# Designing a helical minibinder for DfrA

The target was the bacterial protein DfrA: MRRMARKAIHSDQAPKAIGPYSQAVQVDAGKMTFLSGQIPLDPATMEMVQGDVVAQAERVMENLKAVLAASGLDFSHVVRCTIFLTDLGDFARVNEVYGRYFTGAPPARATVQVSALPRGSKVEIDAIAVS

The starting minibinder was: SGGSDEDLTPEEREEMRRAHRAIMERIRGRIRASMRTLERKVAEEPNASPEERALYAQLYQENQNDLQVLDALDAAQAAQ

Modelled complex:
């Protein structure tokens, strides 16, 4: 298996990152894995988890972790994510949960406010991984 | 085949490239729609706090960076 060579890029000539994201991420050519957006469904029951946006974000990140593992990957292979929120006021709390899953340089990220998400979810996250 | 893209027929490889392009364009569309929404929030919420304005600017910059990452991924795939 080819070692994932994800390299975070930093420039002092651009605004510094103010959260768990990188100014840019460089990767070698390789296999791209497109992870569908996860909402906070419990995989055993297929019901929305109870609780606030923190509980929902935790469930979403655990769902992504499971899909990555099924692909033989982990979060170190993720090169970018999209975070979908129905309320940008939730960003700080979601951001804290999200950041805990990246132990090295974080991937690139877009955060998108939308009118609604499936099943009344407050948060959905998709990802692209390279391996 | 057994899982290497080197084993794909020309037809299978073309279908994979087509699916890749469709997914990437859908993601780009969502990011660009978000950037338009952020621009509207800046224009239409004149009483937003300095913290909210900083958040909108941060998210706009993150979305722009992500579009560049997607472009780099496409360029890397085209070089294969």
């Amino acid at each position: 298996m080819r070692r994932m060579a994800r390299k975070a890029i930093h420039s002092d000539q651009a605004p510094k990152a103010i959260g768990p994201y990188s100014q840019a991420v460089q990767v070698d050519a390789g296999k791209m894995t497109f992870l569908s957006g996860q909402i906070p469904l419990d995989p055993a029951t297929m019901e929305m988890v109870q609780g606030d946006v923190v509980a929902q974000a935790e469930r979403v990140m655990e769902n992504l972790k499971a899909v990555l593992a099924a692909s033989g990957l982990d979060f170190s292979h993720v090169v970018r994510c999209t975070i979908f929120l129905t309320d940008l006021g939730d960003f700080a709390r979601v951001n804290e949960v999200y950041g805990r899953y990246f132990t090295g340089a974080p991937p690139a990220r877009a955060t998108v406010q939308v009118s609604a998400l499936p099943r009344g979810s407050k948060v959905e996250i998709d990802a692209i991984a390279v391996s | 085949s057994g899982g290497s893209d080197e084993d794909l027929t020309p037809e299978e490889r073309e279908e994979m490239r087509r699916a890749h392009r469709a997914i990437m364009e859908r993601i780009r569309g969502r990011i660009r729609a978000s950037m338009r929404t952020l621009e509207r929030k800046v224009a239409e919420e004149p009483n937003a706090s300095p913290e909210e304005r900083a958040l909108y600017a941060q998210l706009y910059q993150e979305n722009q960076n992500d579009l560049q990452v997607l472009d780099a991924l496409d360029a890397a795939q085209a070089a294969q």

All structures and mutation effects described here came from computational predictions, not from measurements.

## The target's strands and neighboring loop

The first design changed the binder's K to I at position 41 and D to Y at position 66. K41, in helix 1, had only grazed target Q113. D66, in helix 2, had rested against target R80, R109 and A110, forming a salt bridge with R80. The predicted effect on binding was detrimental. The variant had no reliable placement on the target. Losing the charge pair was a plausible cause, though the two mutations were not separated.

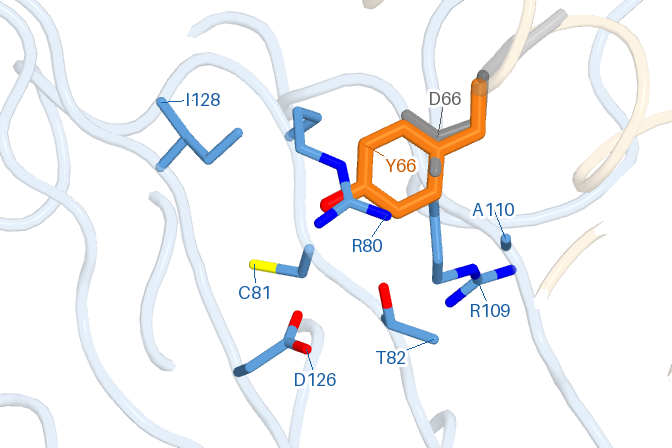
D to Y at binder position 66, overlaid on the earlier pose, with the old side chain gray, the new one orange and target residues including R80, R109 and A110 blue. Throughout, dashed lines are the polar contacts of just the one model drawn; the text counts only contacts that most of the models share.

The second design changed I to W at position 23, where the isoleucine had leaned on target F34. In the modelled complex, this variant bound less favorably than the working design, which was still the starting sequence. Its position became uncertain, perhaps because tryptophan's double ring was too bulky for the space beside F34.

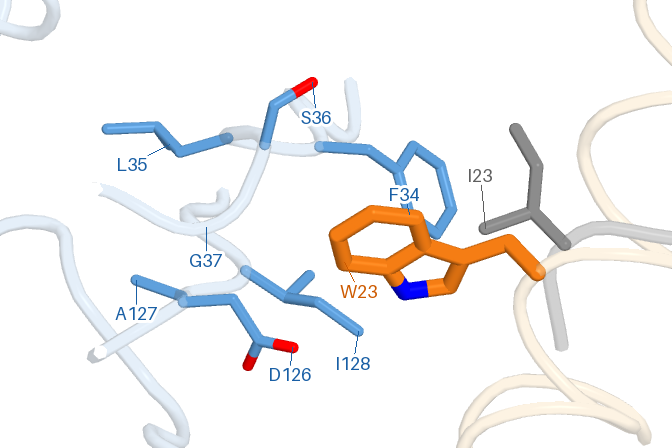
I to W at binder position 23, near target F34 and I128.

The third design changed R to Q at position 53 and N to Q at position 65, both in helix 2. R53 had made no lasting target contact, and N65 had brushed target Y21 and Q23. Against the working design, the variant was predicted to bind far more tightly, and both mutations were carried forward. Binder Q53 still lacked a steady partner and Q65 only brushed target S22, so these contacts did not explain the gain.

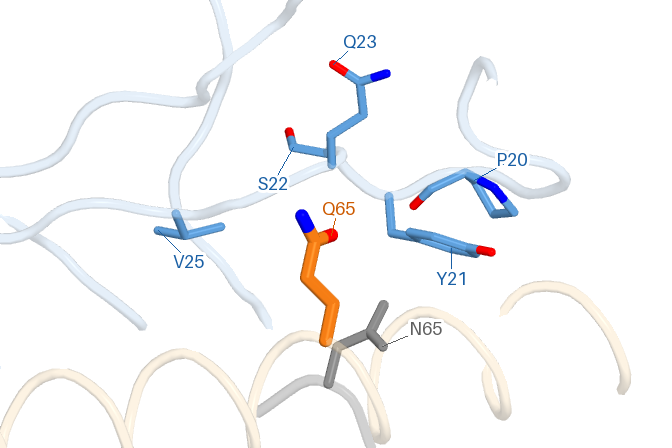
N to Q at binder position 65, beside target Y21, S22 and Q23.

## Contacts along the two helices

The fourth design changed M to R at position 24 and L to F at position 59. M24 had contacted target F34, while L59 had nestled against target L88, F91 and T111. This variant was expected to bind the target much worse. No dependable complex emerged. Either a charge on a nonpolar surface or a rigid ring in a space suited to leucine could have been responsible.

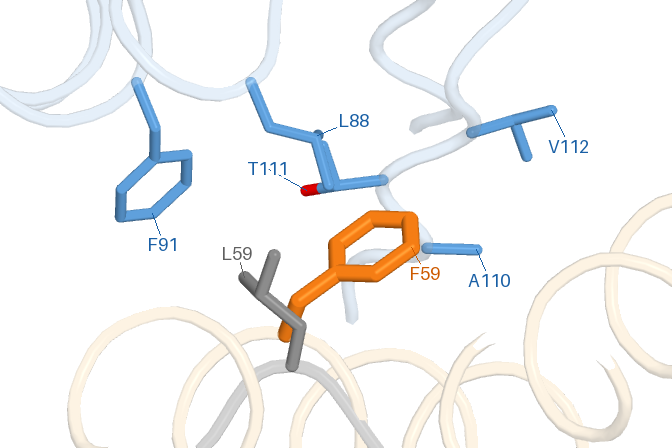
L to F at binder position 59, overlaid on the earlier pose near target L88, F91 and T111.

The fifth design changed M to V at position 24, beside target F34, and E to D at position 62, where the glutamate had formed a salt bridge with target R109. The computed effect on binding was strongly detrimental. The binder could not be placed with confidence. Both replacements were shorter and may have failed to reach their partners, even though aspartate kept the negative charge.

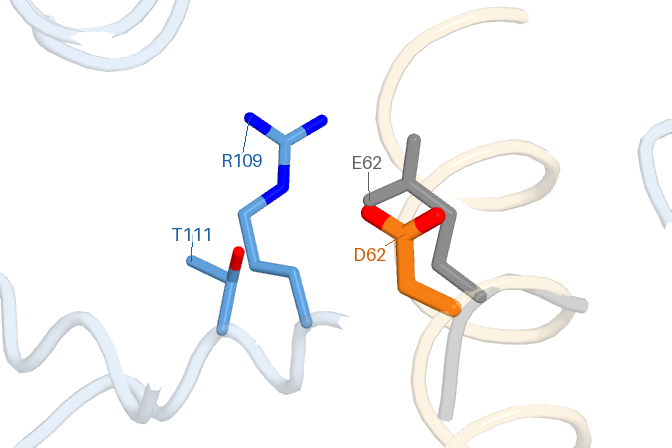
E to D at binder position 62, overlaid on the earlier pose near target R109 and T111.

The sixth design changed I to Y at position 27 and Q to I at position 61. I27 had lightly touched target R80, T82 and I128, and Q61 had grazed target G19. In the modelled complex, the variant bound far less favorably than the working design. Its binding geometry was unresolved. Light contact need not mean spare room, and tyrosine may have crowded the target's strands.

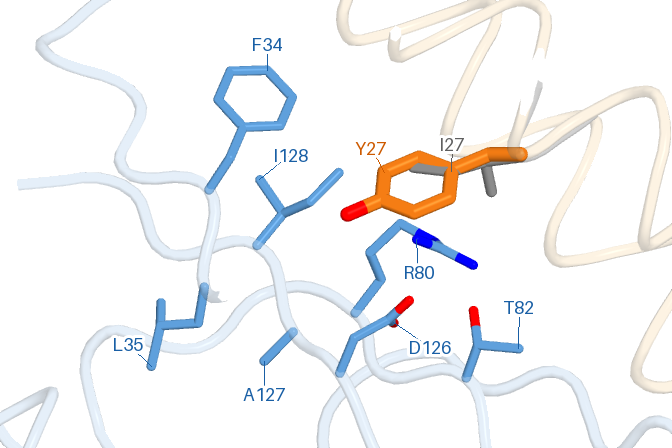
I to Y at binder position 27, near target R80, T82 and I128.

The seventh design changed I to P at position 23, which had met target F34, and I to V at position 27, which had skimmed target R80, T82 and I128. Compared with the working design, predicted binding was much weaker. No trustworthy arrangement was found. Proline was the likelier culprit, since it lacks the backbone hydrogen that a helix uses for hydrogen bonding.

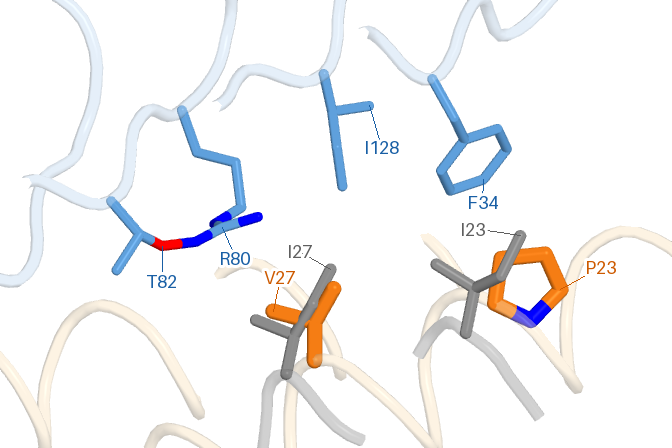
I to P at binder position 23 and I to V at position 27, with target F34, R80, T82 and I128.

The eighth design changed L to M at position 55, against target F91, and D to K at position 66, the salt-bridge partner of target R80. The prediction was that this variant bound much worse. It had no well-defined position. Lysine would have brought a positive charge close to target R80 and R109, making repulsion a reasonable explanation, although the methionine may have contributed.

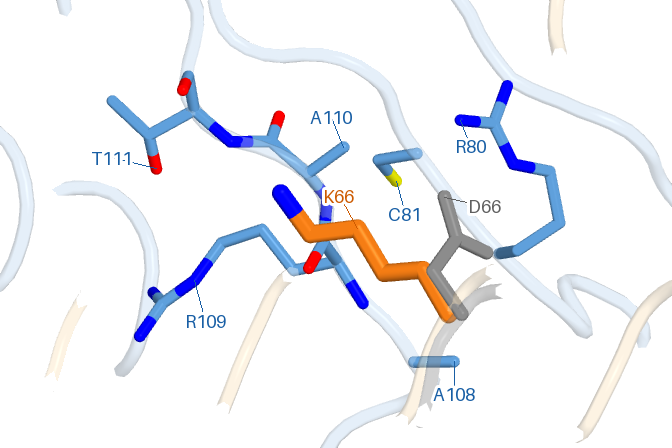
D to K at binder position 66, overlaid on the earlier pose near target R80 and R109.

## Helix 2 and the flanking surfaces

The ninth design changed Q to A at position 77. The glutamine had hydrogen bonded to the backbone of target G30 and lain against target M32. The predicted effect on binding was about neutral, and the working design kept Q77. Alanine retained only a faint contact with M32, suggesting that this peripheral hydrogen bond added little, as is common where water competes for the same groups.

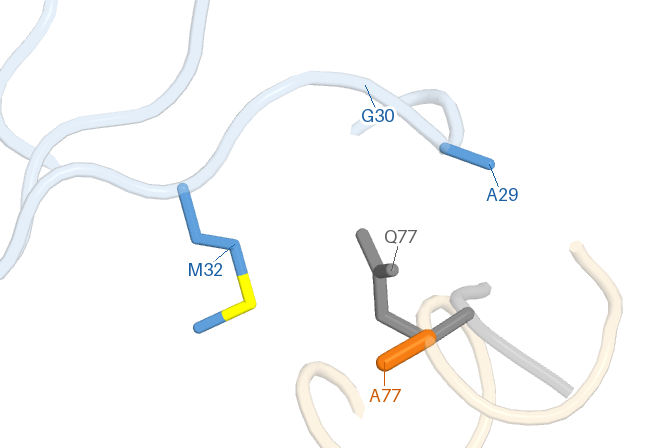
Q to A at binder position 77, beside target A29, G30 and M32.

The tenth design changed Q to V at position 61 and L to F at position 73. Q61 had just reached target G19, whereas L73 had sat among target V27, M32 and V79. In the computed complex, the variant bound far less favorably than the working design. Its contacts could not be assigned reliably. Phenylalanine may have overfilled the hydrophobic patch, and valine, which branches close to the backbone, may have weakened helix 2.

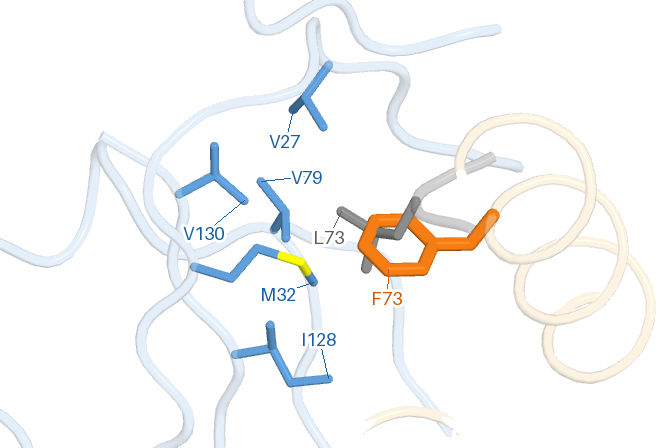
L to F at binder position 73, among target V27, M32 and V79.

The eleventh design changed K to N at position 41 and Q to I at position 65. K41 had brushed target L88 and Q113, and Q65 had brushed target S22. Relative to the working design, the variant was predicted to bind much more weakly. Binder N41 had no steady partner, while I65 settled against target Y21 and Q23. That added contact did not explain the loss, though a polar side chain may have suited this loop better.

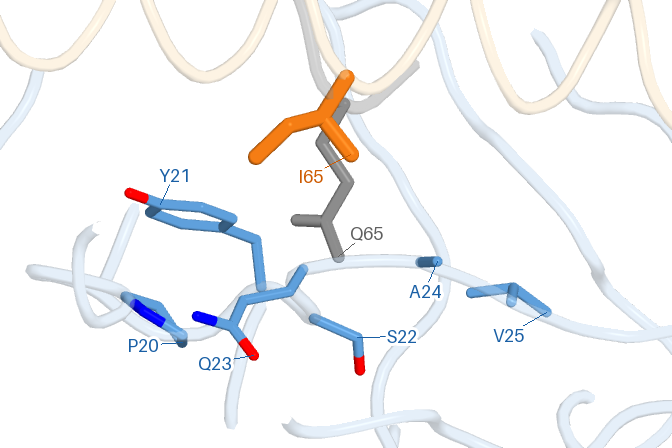
Q to I at binder position 65, beside target Y21, S22 and Q23.

## Around target F34, R80 and F91

The twelfth design changed H to R at position 20, which had touched target F34, and D to F at position 66, which had paired with target R80 and contacted A108 through A110. This variant was expected to bind much worse. No convincing complex formed in the prediction. Phenylalanine could not replace the salt bridge, and the new arginine may also have fitted poorly beside F34.

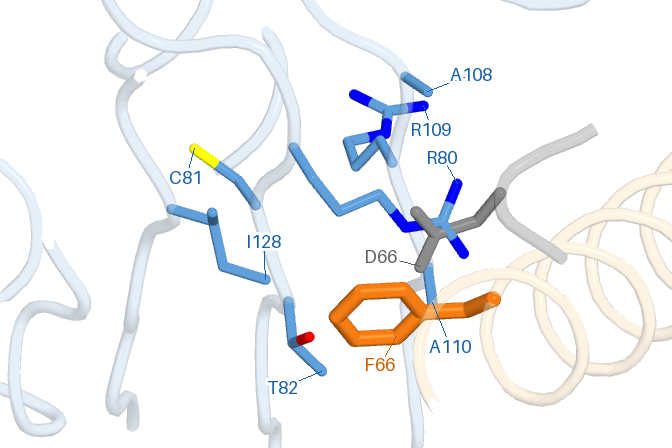
D to F at binder position 66, near target R80, A108, R109 and A110.

The thirteenth design changed I to W at position 27, in light contact with target R80, T82 and I128, and L to M at position 55, against target F91. The modelled effect on binding was severely detrimental. The binder's placement was uncertain. Crowding by tryptophan was plausible, but the more flexible methionine had also appeared in the eighth design, so neither could be singled out.

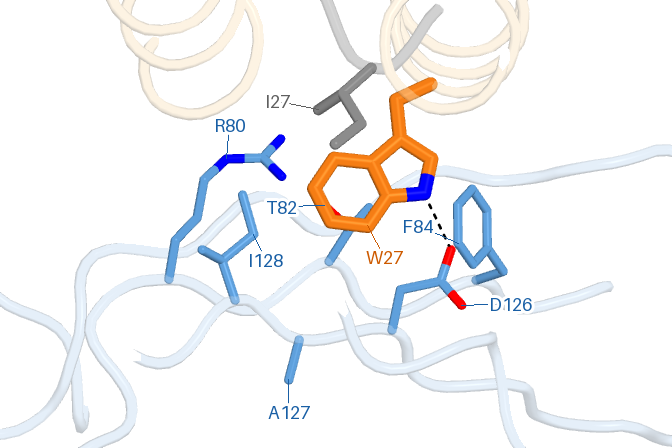
I to W at binder position 27, near target R80, T82, F84 and I128.

The fourteenth design changed L to Y at position 55, beside target F91, and Q to L at position 80, where the binder's terminal glutamine had touched target A29 and hydrogen bonded to its backbone. In the modelled complex, the variant bound far less favorably than the working design. No clear binding mode remained. Tyrosine's bulk or leucine's lack of a side-chain hydrogen bond could have mattered.

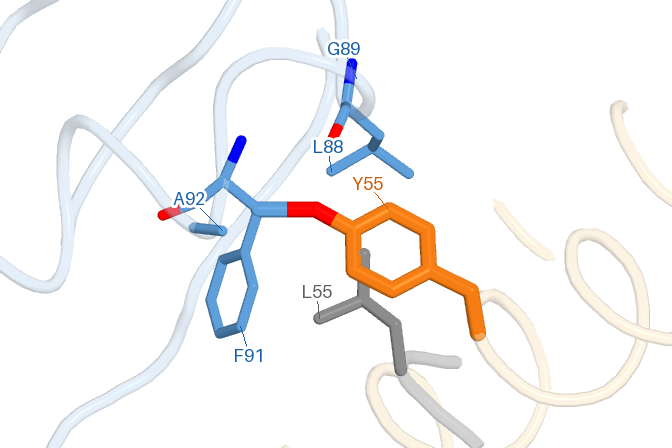
L to Y at binder position 55, near target L88 and F91.

## The strand surface around target A110

The fifteenth design changed S to D at position 4, a loop site without steady target contact, and I to V at position 31, where helix 1 had rested on target A110. Against the working design, the variant was predicted to bind more tightly, and both mutations were kept. Binder V31 preserved the A110 contact, while D4 found no lasting partner. The smaller valine may have fitted more comfortably, but an indirect effect of the aspartate remained possible.

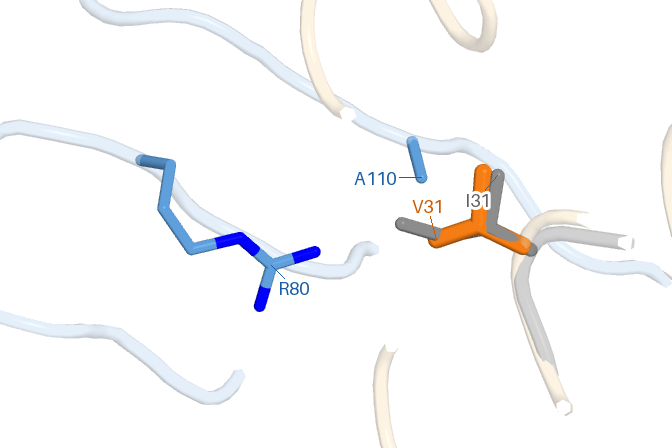
I to V at binder position 31, with target R80 and A110.

The sixteenth design changed V to L at position 31, the same contact with target A110. This variant was computed to bind much worse. It could not be positioned reliably. Since valine and isoleucine had both been accommodated, the site probably preferred their branching near the backbone to leucine's wider tip.

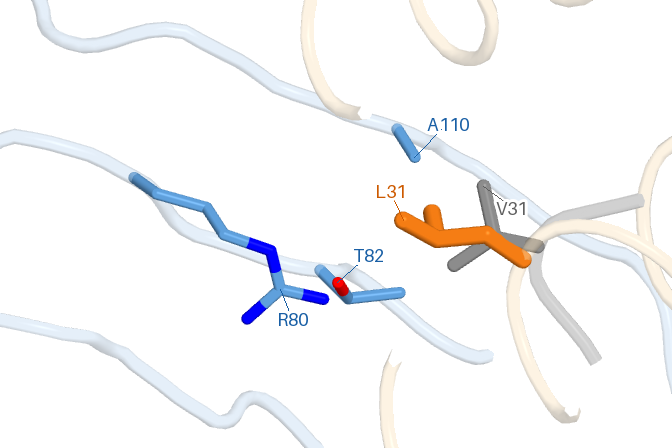
V to L at binder position 31, near target R80, T82 and A110.

The seventeenth design changed L to N at position 70, where the leucine had lain against target R80. The predicted effect on binding was strongly detrimental. The complex was left poorly defined. Arginine has a hydrocarbon stem as well as a charged tip, and a small polar asparagine probably covered it less well than leucine.

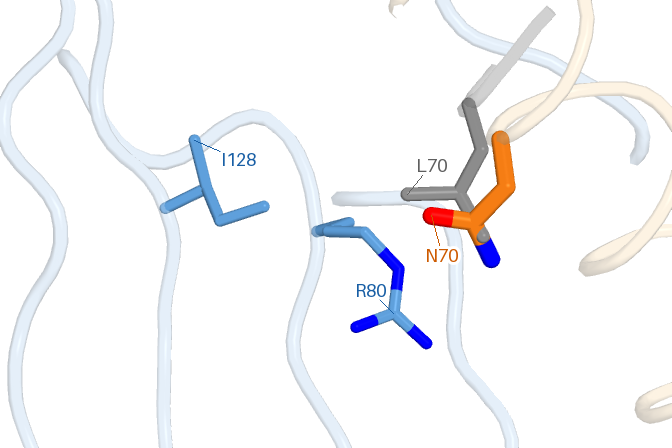
L to N at binder position 70, with target R80 and I128.

The eighteenth design changed R to V at position 30 in helix 1, where the arginine had contacted target F84. In the modelled complex, the variant bound more favorably than the working design and replaced it. Valine touched both F84 and V112 of the target, although binder K41 lost its contact with target L88. A compact nonpolar side chain apparently matched this hydrophobic pair better than a long, charged one.

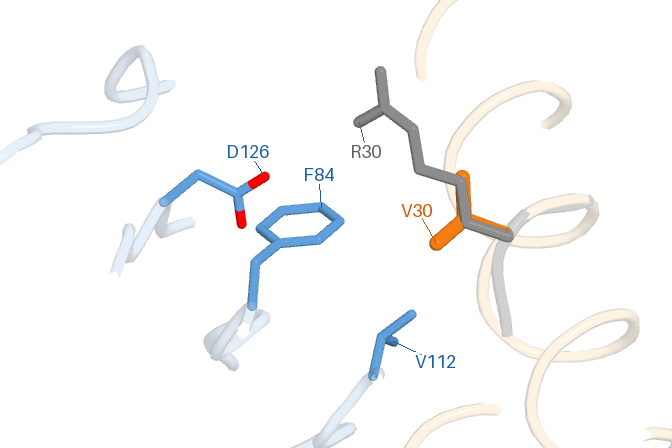
R to V at binder position 30, near target F84 and V112.

The nineteenth design changed D to Q at position 66 and Q to M at position 68. D66 had held the salt bridge to target R80, while Q68 had touched target Y21 and hydrogen bonded to the backbone of S22. Compared with the working design, predicted binding was far weaker. Binder Q66 hydrogen bonded to target R80 and the C81 backbone, and M68 made no steady contact. Binder I27 gained contact with R80, but binder V31 and N63 left target A110, and N63 lost its hydrogen bond to target T111. Neutral hydrogen bonds may have been a poor substitute for the charge pair, though the lost loop contacts could also have mattered.

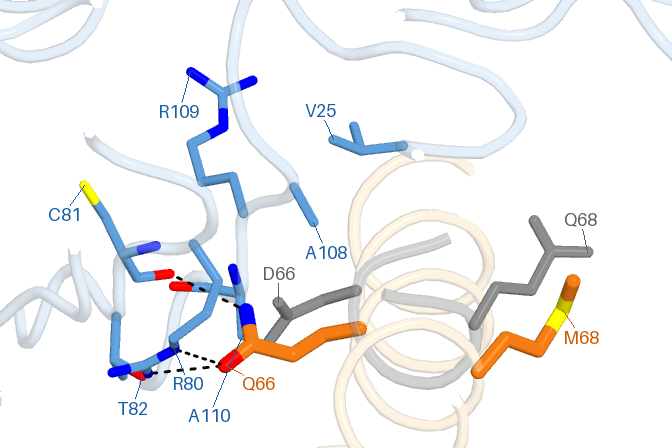
D to Q at binder position 66 and Q to M at position 68, with target V25, R80, C81 and A110.

## The whole interface

The eighteenth design was the best overall, with a confidently modelled interface and far better predicted binding than the start. It carried S to D at position 4, R to V at position 30, I to V at position 31, R to Q at position 53 and N to Q at position 65.

Its sequence was: SGGDDEDLTPEEREEMRRAHRAIMERIRGVVRASMRTLERKVAEEPNASPEEQALYAQLYQENQQDLQVLDALDAAQAAQ

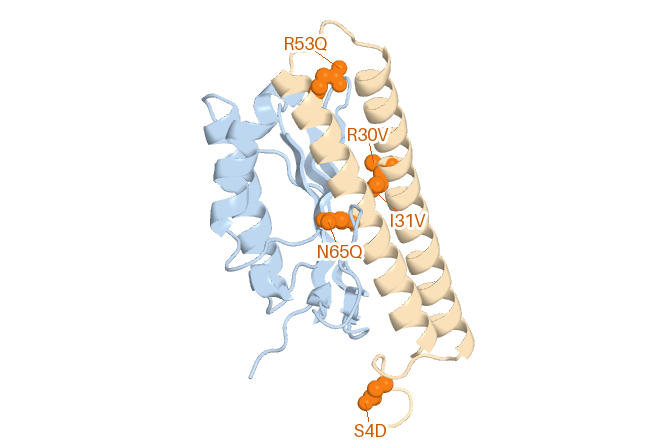
The final complex, with the target pale blue, the binder pale orange and side chains that differ from the start shown as orange spheres.

On helix 1, the predictions favored compact hydrophobic residues: V30 against target F84 and V112, V31 against A110, I27 against I128, and I23 alongside binder H20 and M24 against F34. On helix 2, they favored keeping leucines at positions 55 and 59 for target L88 and F91, at 70 for R80, and at 73 for the patch around M32 and V79.

The favored polar pattern paired binder D66 with target R80 and binder E62 with target R109. Binder S34 and N63 hydrogen bonded to the backbone of target T111, while glutamines at 65 and 68 met the target loop from P20 to S22. Position 77 tolerated alanine.

Single mutations argued most directly against tryptophan at 23, leucine at 31 and asparagine at 70. Paired mutations suggested, less conclusively, avoiding loss of the acid at 66, a shorter acid at 62, proline within helix 1, and aromatic rings at 27, 55, 59 or 73.